User: An arginine on a helix of the target, a glutaredoxin domain-containing protein, faces both an acidic and a basic side chain of this antibody Fv.

Target: MFILTLYEVGLALKAIVYTTPTCPNCKVLERFLNELGVEYEEKNMLDLDVQTELIMMDVFTTSAPILRVGDKFLTIKELFNGGKLNVRLIKDVLGVEGSG

Starting design: VH: QVQLVESGGGVVRPGRSLRLSCAASGFDFSRKPMNWVRQAPGKGLEWVAYIRHNGSKKYYRDSVKGRFTISRDDSKNTLYLQMNSLRTEDTAVYYCARRIELYDEEYDLYYFEMVWGLGTTVTVSS VL: DIVMTQSPLSLSVTPGEPASISCRSSQSLDIFGDYNYLDWYLQKPGHSPQLLIYLASHRASGVPDRFSGSGSGTEYTLKISRVEAEDVGVYYCMQDLDTPLTFGQGTKLEIK

Computed backbone of the complex, before any changes:
């Protein structure tokens, strides 16, 4: 309990968004993250080094976007539900609360 | 409550410069991206520029690229628009704006709404 | 940038009669065909714009049910079933898919 509280206050989870240059779904995700003030790094999935990184972490999808938070990876099937961004799941993974 | 108050507008000749400011309060300005939107007299809304919460990305409408610079000072809770090489078509009321996230419980949907400032008037005329 | 084109640019409507405003985008605003990232705003005289419709067809909180939105892909419509005096102002469609956000030219609604 106490240790989790300190980590929640003192540590921000690193977020990475893996994208391609012409990706409407990536734009929807990134706009959502930007509007919530989430810090993230953008990586281009067309880069061979990025592809290698994903494969080495057992992420074999070639479809953008991919959201990485710490050790968790959310692919397009998890990020979108019927074309709608899965806001509840994304907020849970990021540890981000409510509107405001 | 959220408040956005623009200032720095005025009357200038073409080719001159102005710097607009937007004082923000009632929210954590450092965590929110910001926008400038303008409205020419008798015309519609026109997005001008956008800046991320950390300033890492800035976007401009094509007609202002190279002339306008959006910036922010998070220590002062202030958004800026530096407008250089002003043209008569830049005449407008300039609003700063941010988006708020809303939840529609009836449909279990999240959406965003623009919250607008009071506006400051820029007139570019010879 | 995604170009948004509204028609008509001006409407004059008798109170109690319906009104319809069209919006076309230069590229599709939907994801998987289920959701359309198109919003409608109303700017009443002397006021800042207020959200009416989000995701093409959902009314924002407090918006009367005489307002409805429809459409998909690149074609969208806002309808007012019975225009009231308080509905005067300028209506904008806005795409919410790509950054930067872009607006239609606006449609001014007036009462005859």
């Amino acid at each position: 309990m106490f240790i989790l509280t300190l980590y929640e206050v003192g540590l921000a989870l690193k977020a990475i968004v893996y994208t391609t240059p012409t990706c409407p779904n990536c734009k929807v995700l990134e706009r959502f993250l930007n509007e919530l003030g989430v810090e993230y790094e953008e990586k281009n999935m067309l880069d061979l080094d990025v592809q290698t990184e994903l494969i080495m972490m057992d992420v074999f999808t070639t479809s953008a976007p991919i959201l990485r938070v710490g050790d968790k990876f959310l692919t397009i099937k998890e990020l979108f539900n019927g074309g709608k961004l899965n806001v509840r799941l994304i907020k849970d993974v990021l540890g981000v609360e409510g509107s405001g | 409550q959220v408040q956005l108050v623009e200032s720095g507008g005025g009357v200038v000749r073409p080719g001159r410069s102005l710097r607009l400011s937007c004082a923000a309060s009632g929210f954590d300005f450092s965590r929110k991206p910001m926008n400038w939107v303008r409205q020419a007299p008798g015309k519609g809304l026109e997005w001008v520029a956008y800046i991320r919460h950390n300033g890492s990305k800035k976007y401009y409408r094509d007609s202002v690229k190279g002339r306008f610079t959006i910036s922010r000072d998070d220590s002062k809770n202030t958004l800026y628009l530096q407008m250089n090489s002003l043209r008569t078509e830049d005449t407008a009321v300039y609003y700063c704006a941010r988006r708020i996230e809303l939840y529609d419980e009836e449909y279990d949907l999240y959406y965003f709404e623009m919250v607008w400032g009071l506006g400051t008037t820029v007139t570019v005329s010879s | 940038d995604i170009v948004m084109t509204q028609s008509p640019l001006s409407l004059s409507v008798t109170p109690g009669e319906p009104a319809s405003i069209s919006c076309r985008s230069s590229q599709s605003l939907d994801i998987f065909g289920d959701y359309n990232y198109l919003d409608w705003y109303l700017q009443k005289p002397g006021h800042s714009p207020q959200l009416l419709i989000y995701l093409a067809s959902h009314r924002a909180s407090g918006v009367p049910d005489r307002f409805s939105g429809s459409g998909s892909g690149t074609e969208y419509t806002l309808k007012i079933s019975r225009v009231e005096a308080e509905d005067v102002g300028v209506y904008y469609c806005m795409q919410d898919l790509d950054t930067p956000l872009t607006f239609g030219q606006g449609t001014k609604l007036e009462i005859k």

How do the two fit together?

Expert: That arginine, R31, forms a salt bridge with L:D96 and lies near H:R99. H: and L: mark the binder's heavy and light chains, target residues have no prefix, and numbering is sequential along each chain. All structures and binding effects here are computed, and none has been checked by experiment. Each variant is compared with the parent, the best design so far.

User: Indicate whether H:Y110L+H:F112G, in CDR-H3, raises, lowers or preserves binding.

Expert: It lowers predicted binding sharply. In the parent, H:Y110 rests on V87, and H:F112 on F32 and E35. The variant cannot be placed reliably on the target. Removing both rings probably costs hydrophobic contact, but their separate effects are unknown.

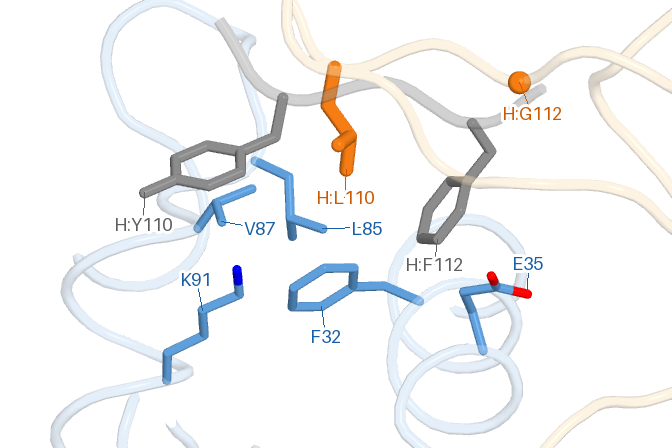
H:Y110L+H:F112G near F32, E35 and V87, with old side chains in gray, new in orange and target residues in blue. Each close-up shows one of several predicted models, with close polar atoms joined by dashes; a bond that most other predictions lack is treated as absent in the text.

User: How does H:H53N+H:F112I fare against the parent?

Expert: It fares far worse in the prediction. H:H53, in CDR-H2, lies along the loop residues G37, V38 and E39. Both replacements give up a flat ring, which may matter even though isoleucine stays hydrophobic. No dependable complex emerges to show which loss counts.

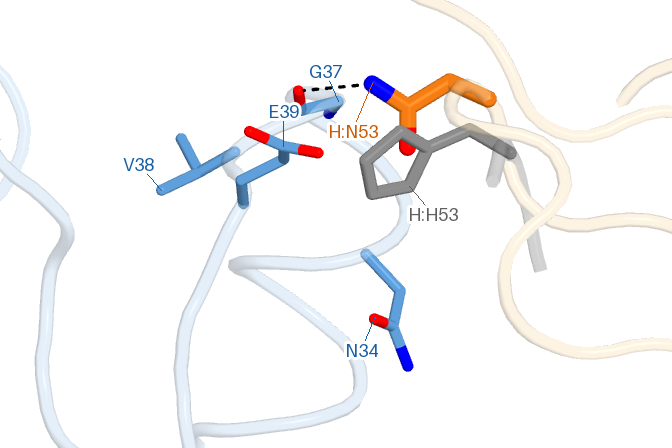
H:H53N beside target G37, V38 and E39.

User: Does H:P33G+H:R52K strengthen binding?

Expert: No, modelled binding gets much weaker. H:P33 in CDR-H1 touches E35, while H:R52 in CDR-H2 hydrogen-bonds to N34 and reaches Y40. The new contacts are uncertain. Glycine may loosen its loop, and lysine may miss arginine's hydrogen-bonding geometry.

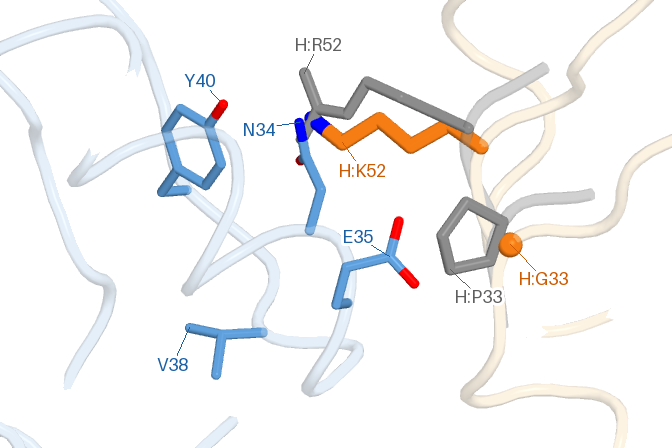
H:P33G+H:R52K near target N34, E35 and Y40.

User: What does H:R99E+L:Y35S do to binding?

Expert: It is predicted to lower it. H:R99 in CDR-H3 forms a salt bridge with E35, and L:Y35 in CDR-L1 covers G83 and K84. The variant's placement is unresolved. Glutamate might suit nearby R31 but would repel E35, and serine offers little surface, so either mutation could be responsible.

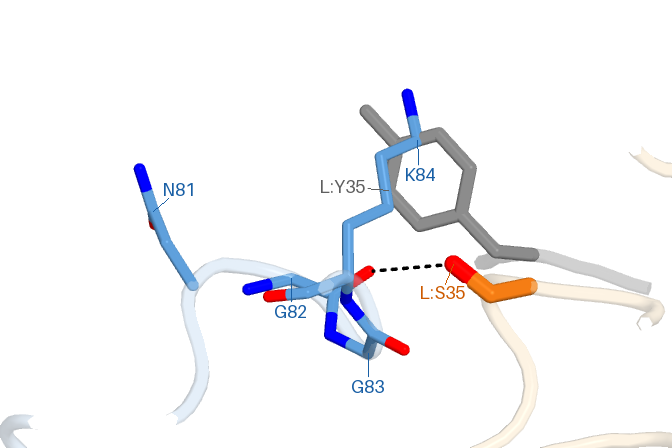
L:Y35S beside the target loop from N81 to K84.

User: How does L:I31Q, in CDR-L1, compare with the parent?

Expert: It is expected to fare worse. The isoleucine nestles against P24, N25 and V28, and with glutamine no trustworthy arrangement appears. A polar amide probably suits the proline and valine surfaces poorly.

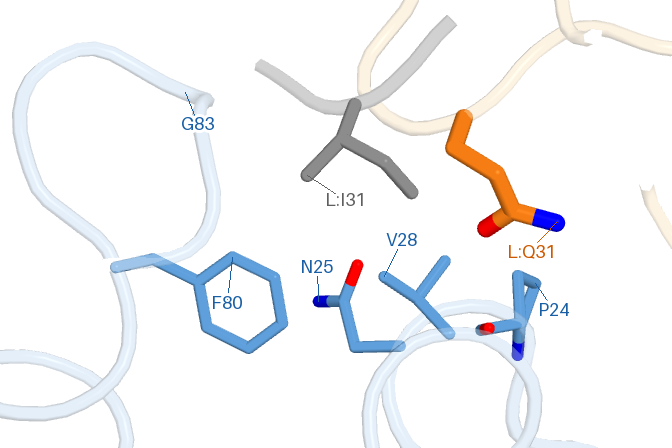
L:I31Q among target P24, N25, V28 and F80.

User: Does L:I31R strengthen binding?

Expert: No, predicted binding gets far weaker. The fit against P24, N25 and V28 gives way to an uncertain complex. Arginine is long and charged, and so is likely harder still than glutamine to bury here.

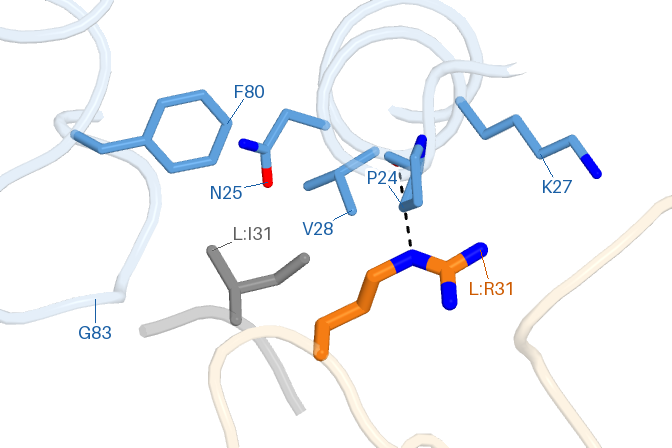
L:I31R near target P24, N25, K27 and V28.

User: Does L:Y35V raise, lower or preserve binding?

Expert: It roughly preserves computed binding, and the parent stays. Valine keeps the contact with K84 while losing the one with G83, which suggests that the tyrosine ring is dispensable.

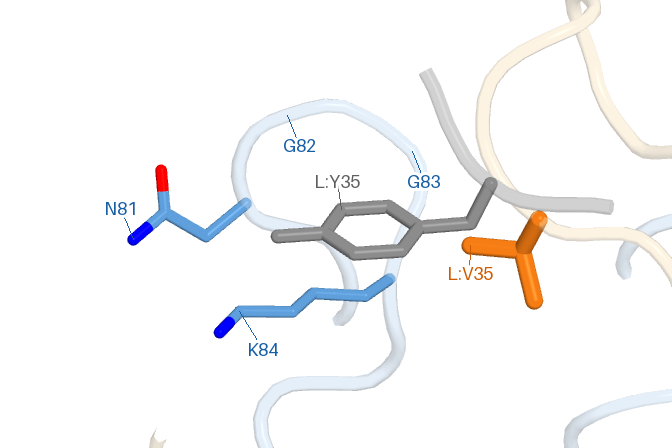
L:Y35V beside target G83 and K84.

User: Describe briefly how H:R52Q+H:E101L fares.

Expert: About equally in the prediction, so it is not carried forward. Glutamine retains the hydrogen bond to N34 but loses arginine's packing against N34 and Y40. In CDR-H3, leucine trades a salt bridge with K91 and contacts with S99 for packing against F32 and G100. The mutations may each be neutral, or may offset one another.

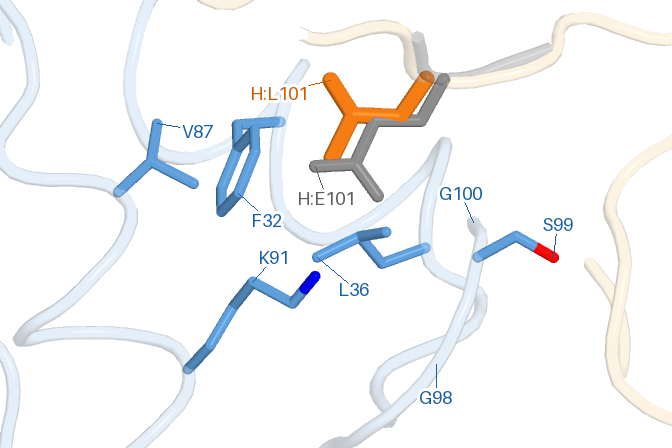
H:E101L near target F32, K91, S99 and G100.

User: Does H:D108P, in CDR-H3, strengthen binding?

Expert: No, it is expected to get much weaker. H:D108 makes a salt bridge with R88 and a backbone hydrogen bond to K84. Proline lacks the charge and restricts the backbone. Either could hurt, though the variant's own contacts cannot be assigned.

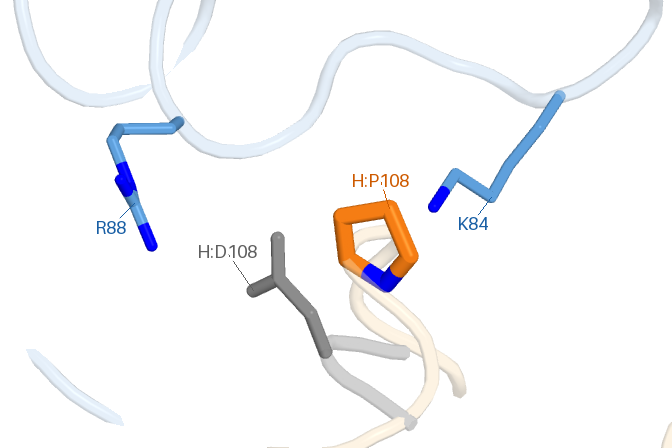
H:D108P laid onto the parent's pose, near target K84 and R88.

User: Indicate what L:F32M+L:Y35V, both in CDR-L1, does to binding.

Expert: It raises predicted binding, and this variant becomes the parent. L:F32 lies against I76, F80 and G83. Methionine keeps F80 and G83, leaves I76 and reaches N25 and G82, while valine touches G83 and K84. Elsewhere, H:H53 loses its packing with E39, and H:D108 its hydrogen bond to K84. Since L:Y35V alone changes little, the gain probably involves the flexible methionine fitting this glycine-rich loop, perhaps helped by its smaller neighbour.

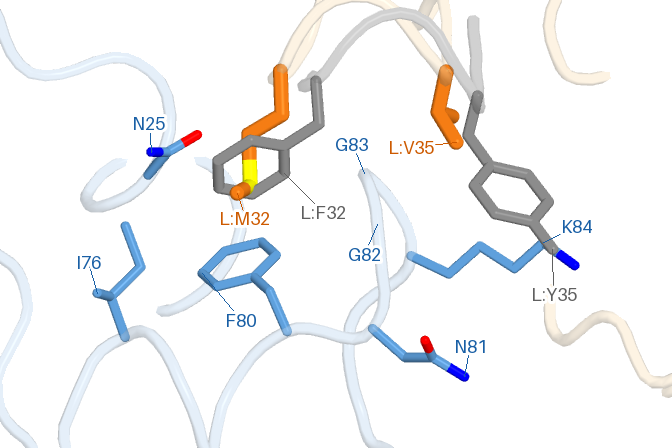
L:F32M+L:Y35V with target N25, I76 and the loop from F80 to K84.

User: How does L:D34E, in the same CDR, fare against this parent?

Expert: Worse, by the prediction. Aspartate touches G83 and hydrogen-bonds to its backbone. Glutamate touches G82 and G83 without that bond, perhaps because it is too long. L:I31 also loses its packing with G83, and L:D96 with R31, although H:R52 gains a hydrogen bond to N34.

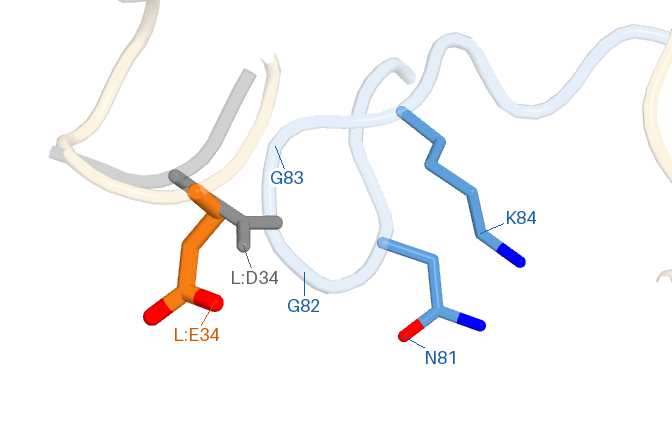
L:D34E beside target G82 and G83.

User: Does H:F112E strengthen binding?

Expert: No, modelled binding gets weaker. In this parent the ring lies across R31, F32 and E35. Glutamate forms a salt bridge with R31, and H:R52 gains its bond to N34, but the ring's packing is gone and the new charge sits close to E35. The ion pair apparently cannot repay those costs.

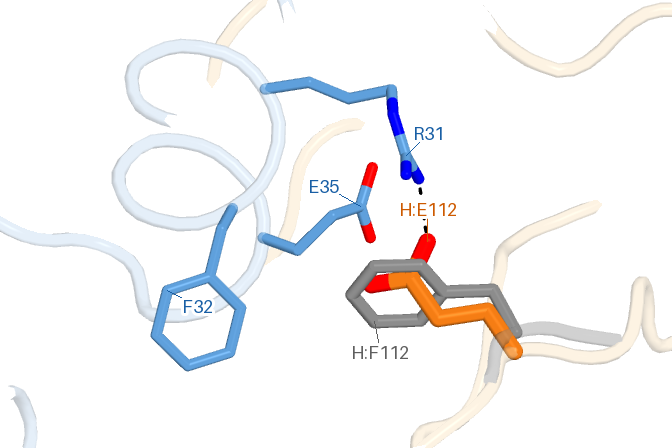
H:F112E facing target R31, F32 and E35.

User: Does L:I31W raise, lower or preserve binding?

Expert: It lowers computed binding greatly. Isoleucine now fits among P24, N25, V28 and G83, whereas the tryptophan variant has no well-defined position on the target. Tryptophan is hydrophobic too, so size and shape seem to matter here as well as polarity.

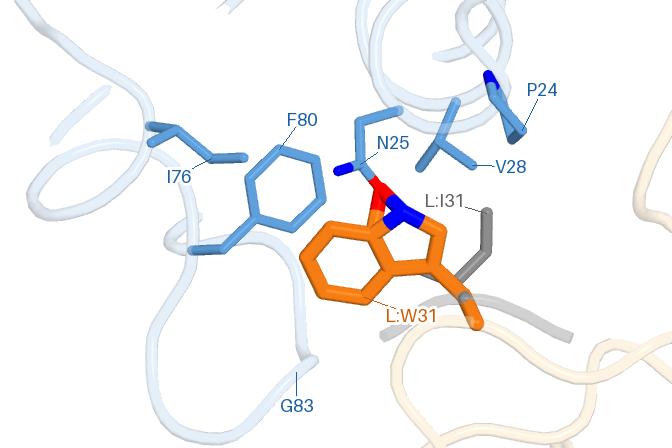
L:I31W among target P24, N25, V28, F80 and G83.

User: How does H:Y110P, in CDR-H3, fare?

Expert: It is predicted to fare better and becomes the parent. Tyrosine touches V87 and R88, and proline only V87. Around it, H:Y103 swaps a hydrogen bond to R88 for contact with V87, H:E101 meets F32, and H:R52 gains the hydrogen bond to N34. Proline may hold the loop in a shape that seats its neighbours better.

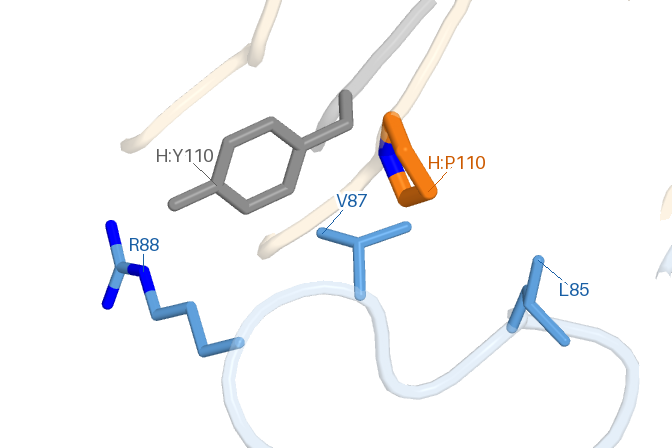
H:Y110P near target L85, V87 and R88.

User: Does L:D34E strengthen binding in this new parent?

Expert: No, predicted binding stays about the same, and aspartate is kept. Glutamate again loses the hydrogen bond to G83, now touching only G82, while L:M32 loses its contact with G82. The contacts do not explain why the mutation is tolerated this time.

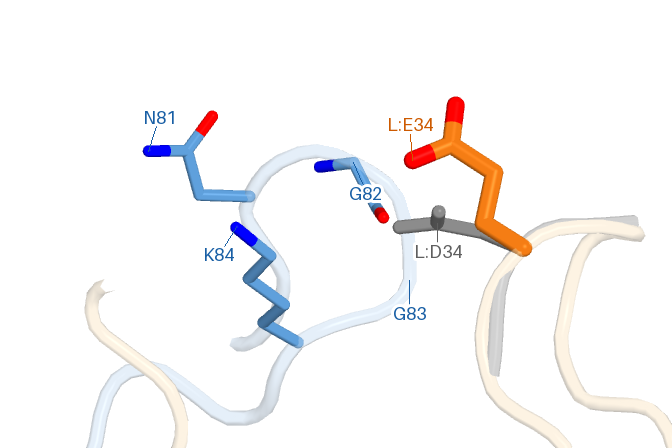
L:D34E next to the target loop from N81 to K84.

User: Indicate how H:R52N+L:I31W affects binding.

Expert: It lowers expected binding steeply. In the parent, H:R52 hydrogen-bonds to N34 and L:I31 sits against P24, V28 and G83, but the variant's contacts are indeterminate. Tryptophan alone is very damaging in the previous parent and could account for this, leaving the effect of H:R52N unknown.

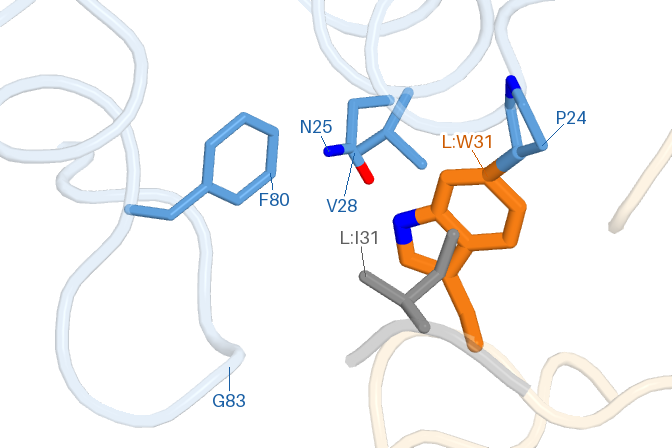
L:I31W near target P24, V28 and G83.

User: How does L:P100L, in CDR-L3, compare with the parent?

Expert: It fares better in the prediction and is carried forward. Neither proline nor leucine makes a consistent target contact. Nearby, however, L:L97 gains packing against K27 and V28, and L:T99 a hydrogen bond to N34, while H:E101 leaves F32. The effect is probably indirect, with the loop free to settle against the helix once the proline is gone.

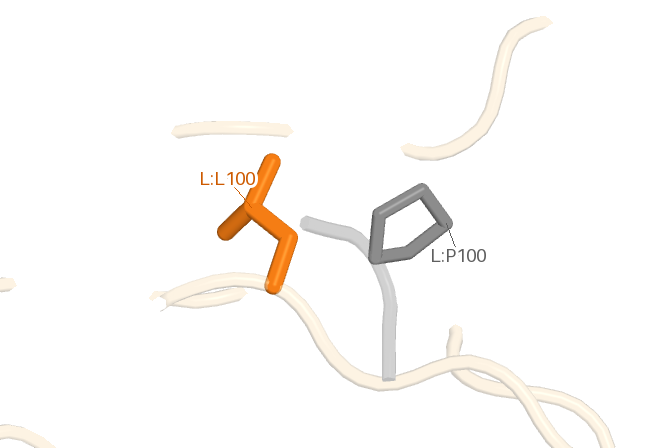
L:P100L, with no target residue close enough to be drawn.

User: Which design is best overall?

Expert: The one carrying H:Y110P+L:F32M+L:Y35V+L:P100L. It is predicted to bind far better than the starting design, and its interface is modelled with confidence.

Final design: VH: QVQLVESGGGVVRPGRSLRLSCAASGFDFSRKPMNWVRQAPGKGLEWVAYIRHNGSKKYYRDSVKGRFTISRDDSKNTLYLQMNSLRTEDTAVYYCARRIELYDEEYDLPYFEMVWGLGTTVTVSS VL: DIVMTQSPLSLSVTPGEPASISCRSSQSLDIMGDVNYLDWYLQKPGHSPQLLIYLASHRASGVPDRFSGSGSGTEYTLKISRVEAEDVGVYYCMQDLDTLLTFGQGTKLEIK

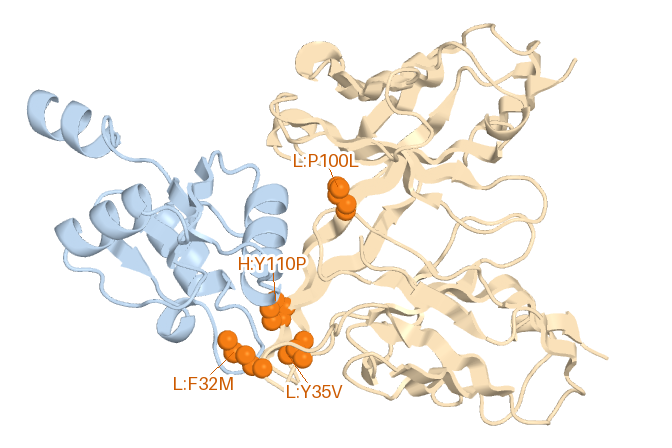
The final complex, with the target in pale blue, the binder in pale orange and side chains that differ from the start as orange spheres.

User: What does this target want from a binder?

Expert: The predictions favor well-fitted nonpolar side chains along the helix from P24 to E35: a compact isoleucine at L:31 against P24 and V28, and an aromatic ring at H:112 across R31, F32 and E35. Polar partners surround them, with L:D96 pairing with R31, L:D98 with K27 and H:R99 with E35, and with H:R52 and L:T99 hydrogen-bonding to N34. H:H53 covers G37 to E39. No variant isolates the worth of these polar contacts.

At the loop from F80 to K84, they favor flexible methionine at L:32 and a short aspartate at L:34 that reaches the G83 backbone, with valine sufficient at L:35. Proline depends on its position: it is favored at H:110 beside V87, disfavored at H:108, and bettered by leucine at L:100.

They argue against polar, charged or bulky replacements at L:31, and against giving up the ring at H:112, even for a salt bridge.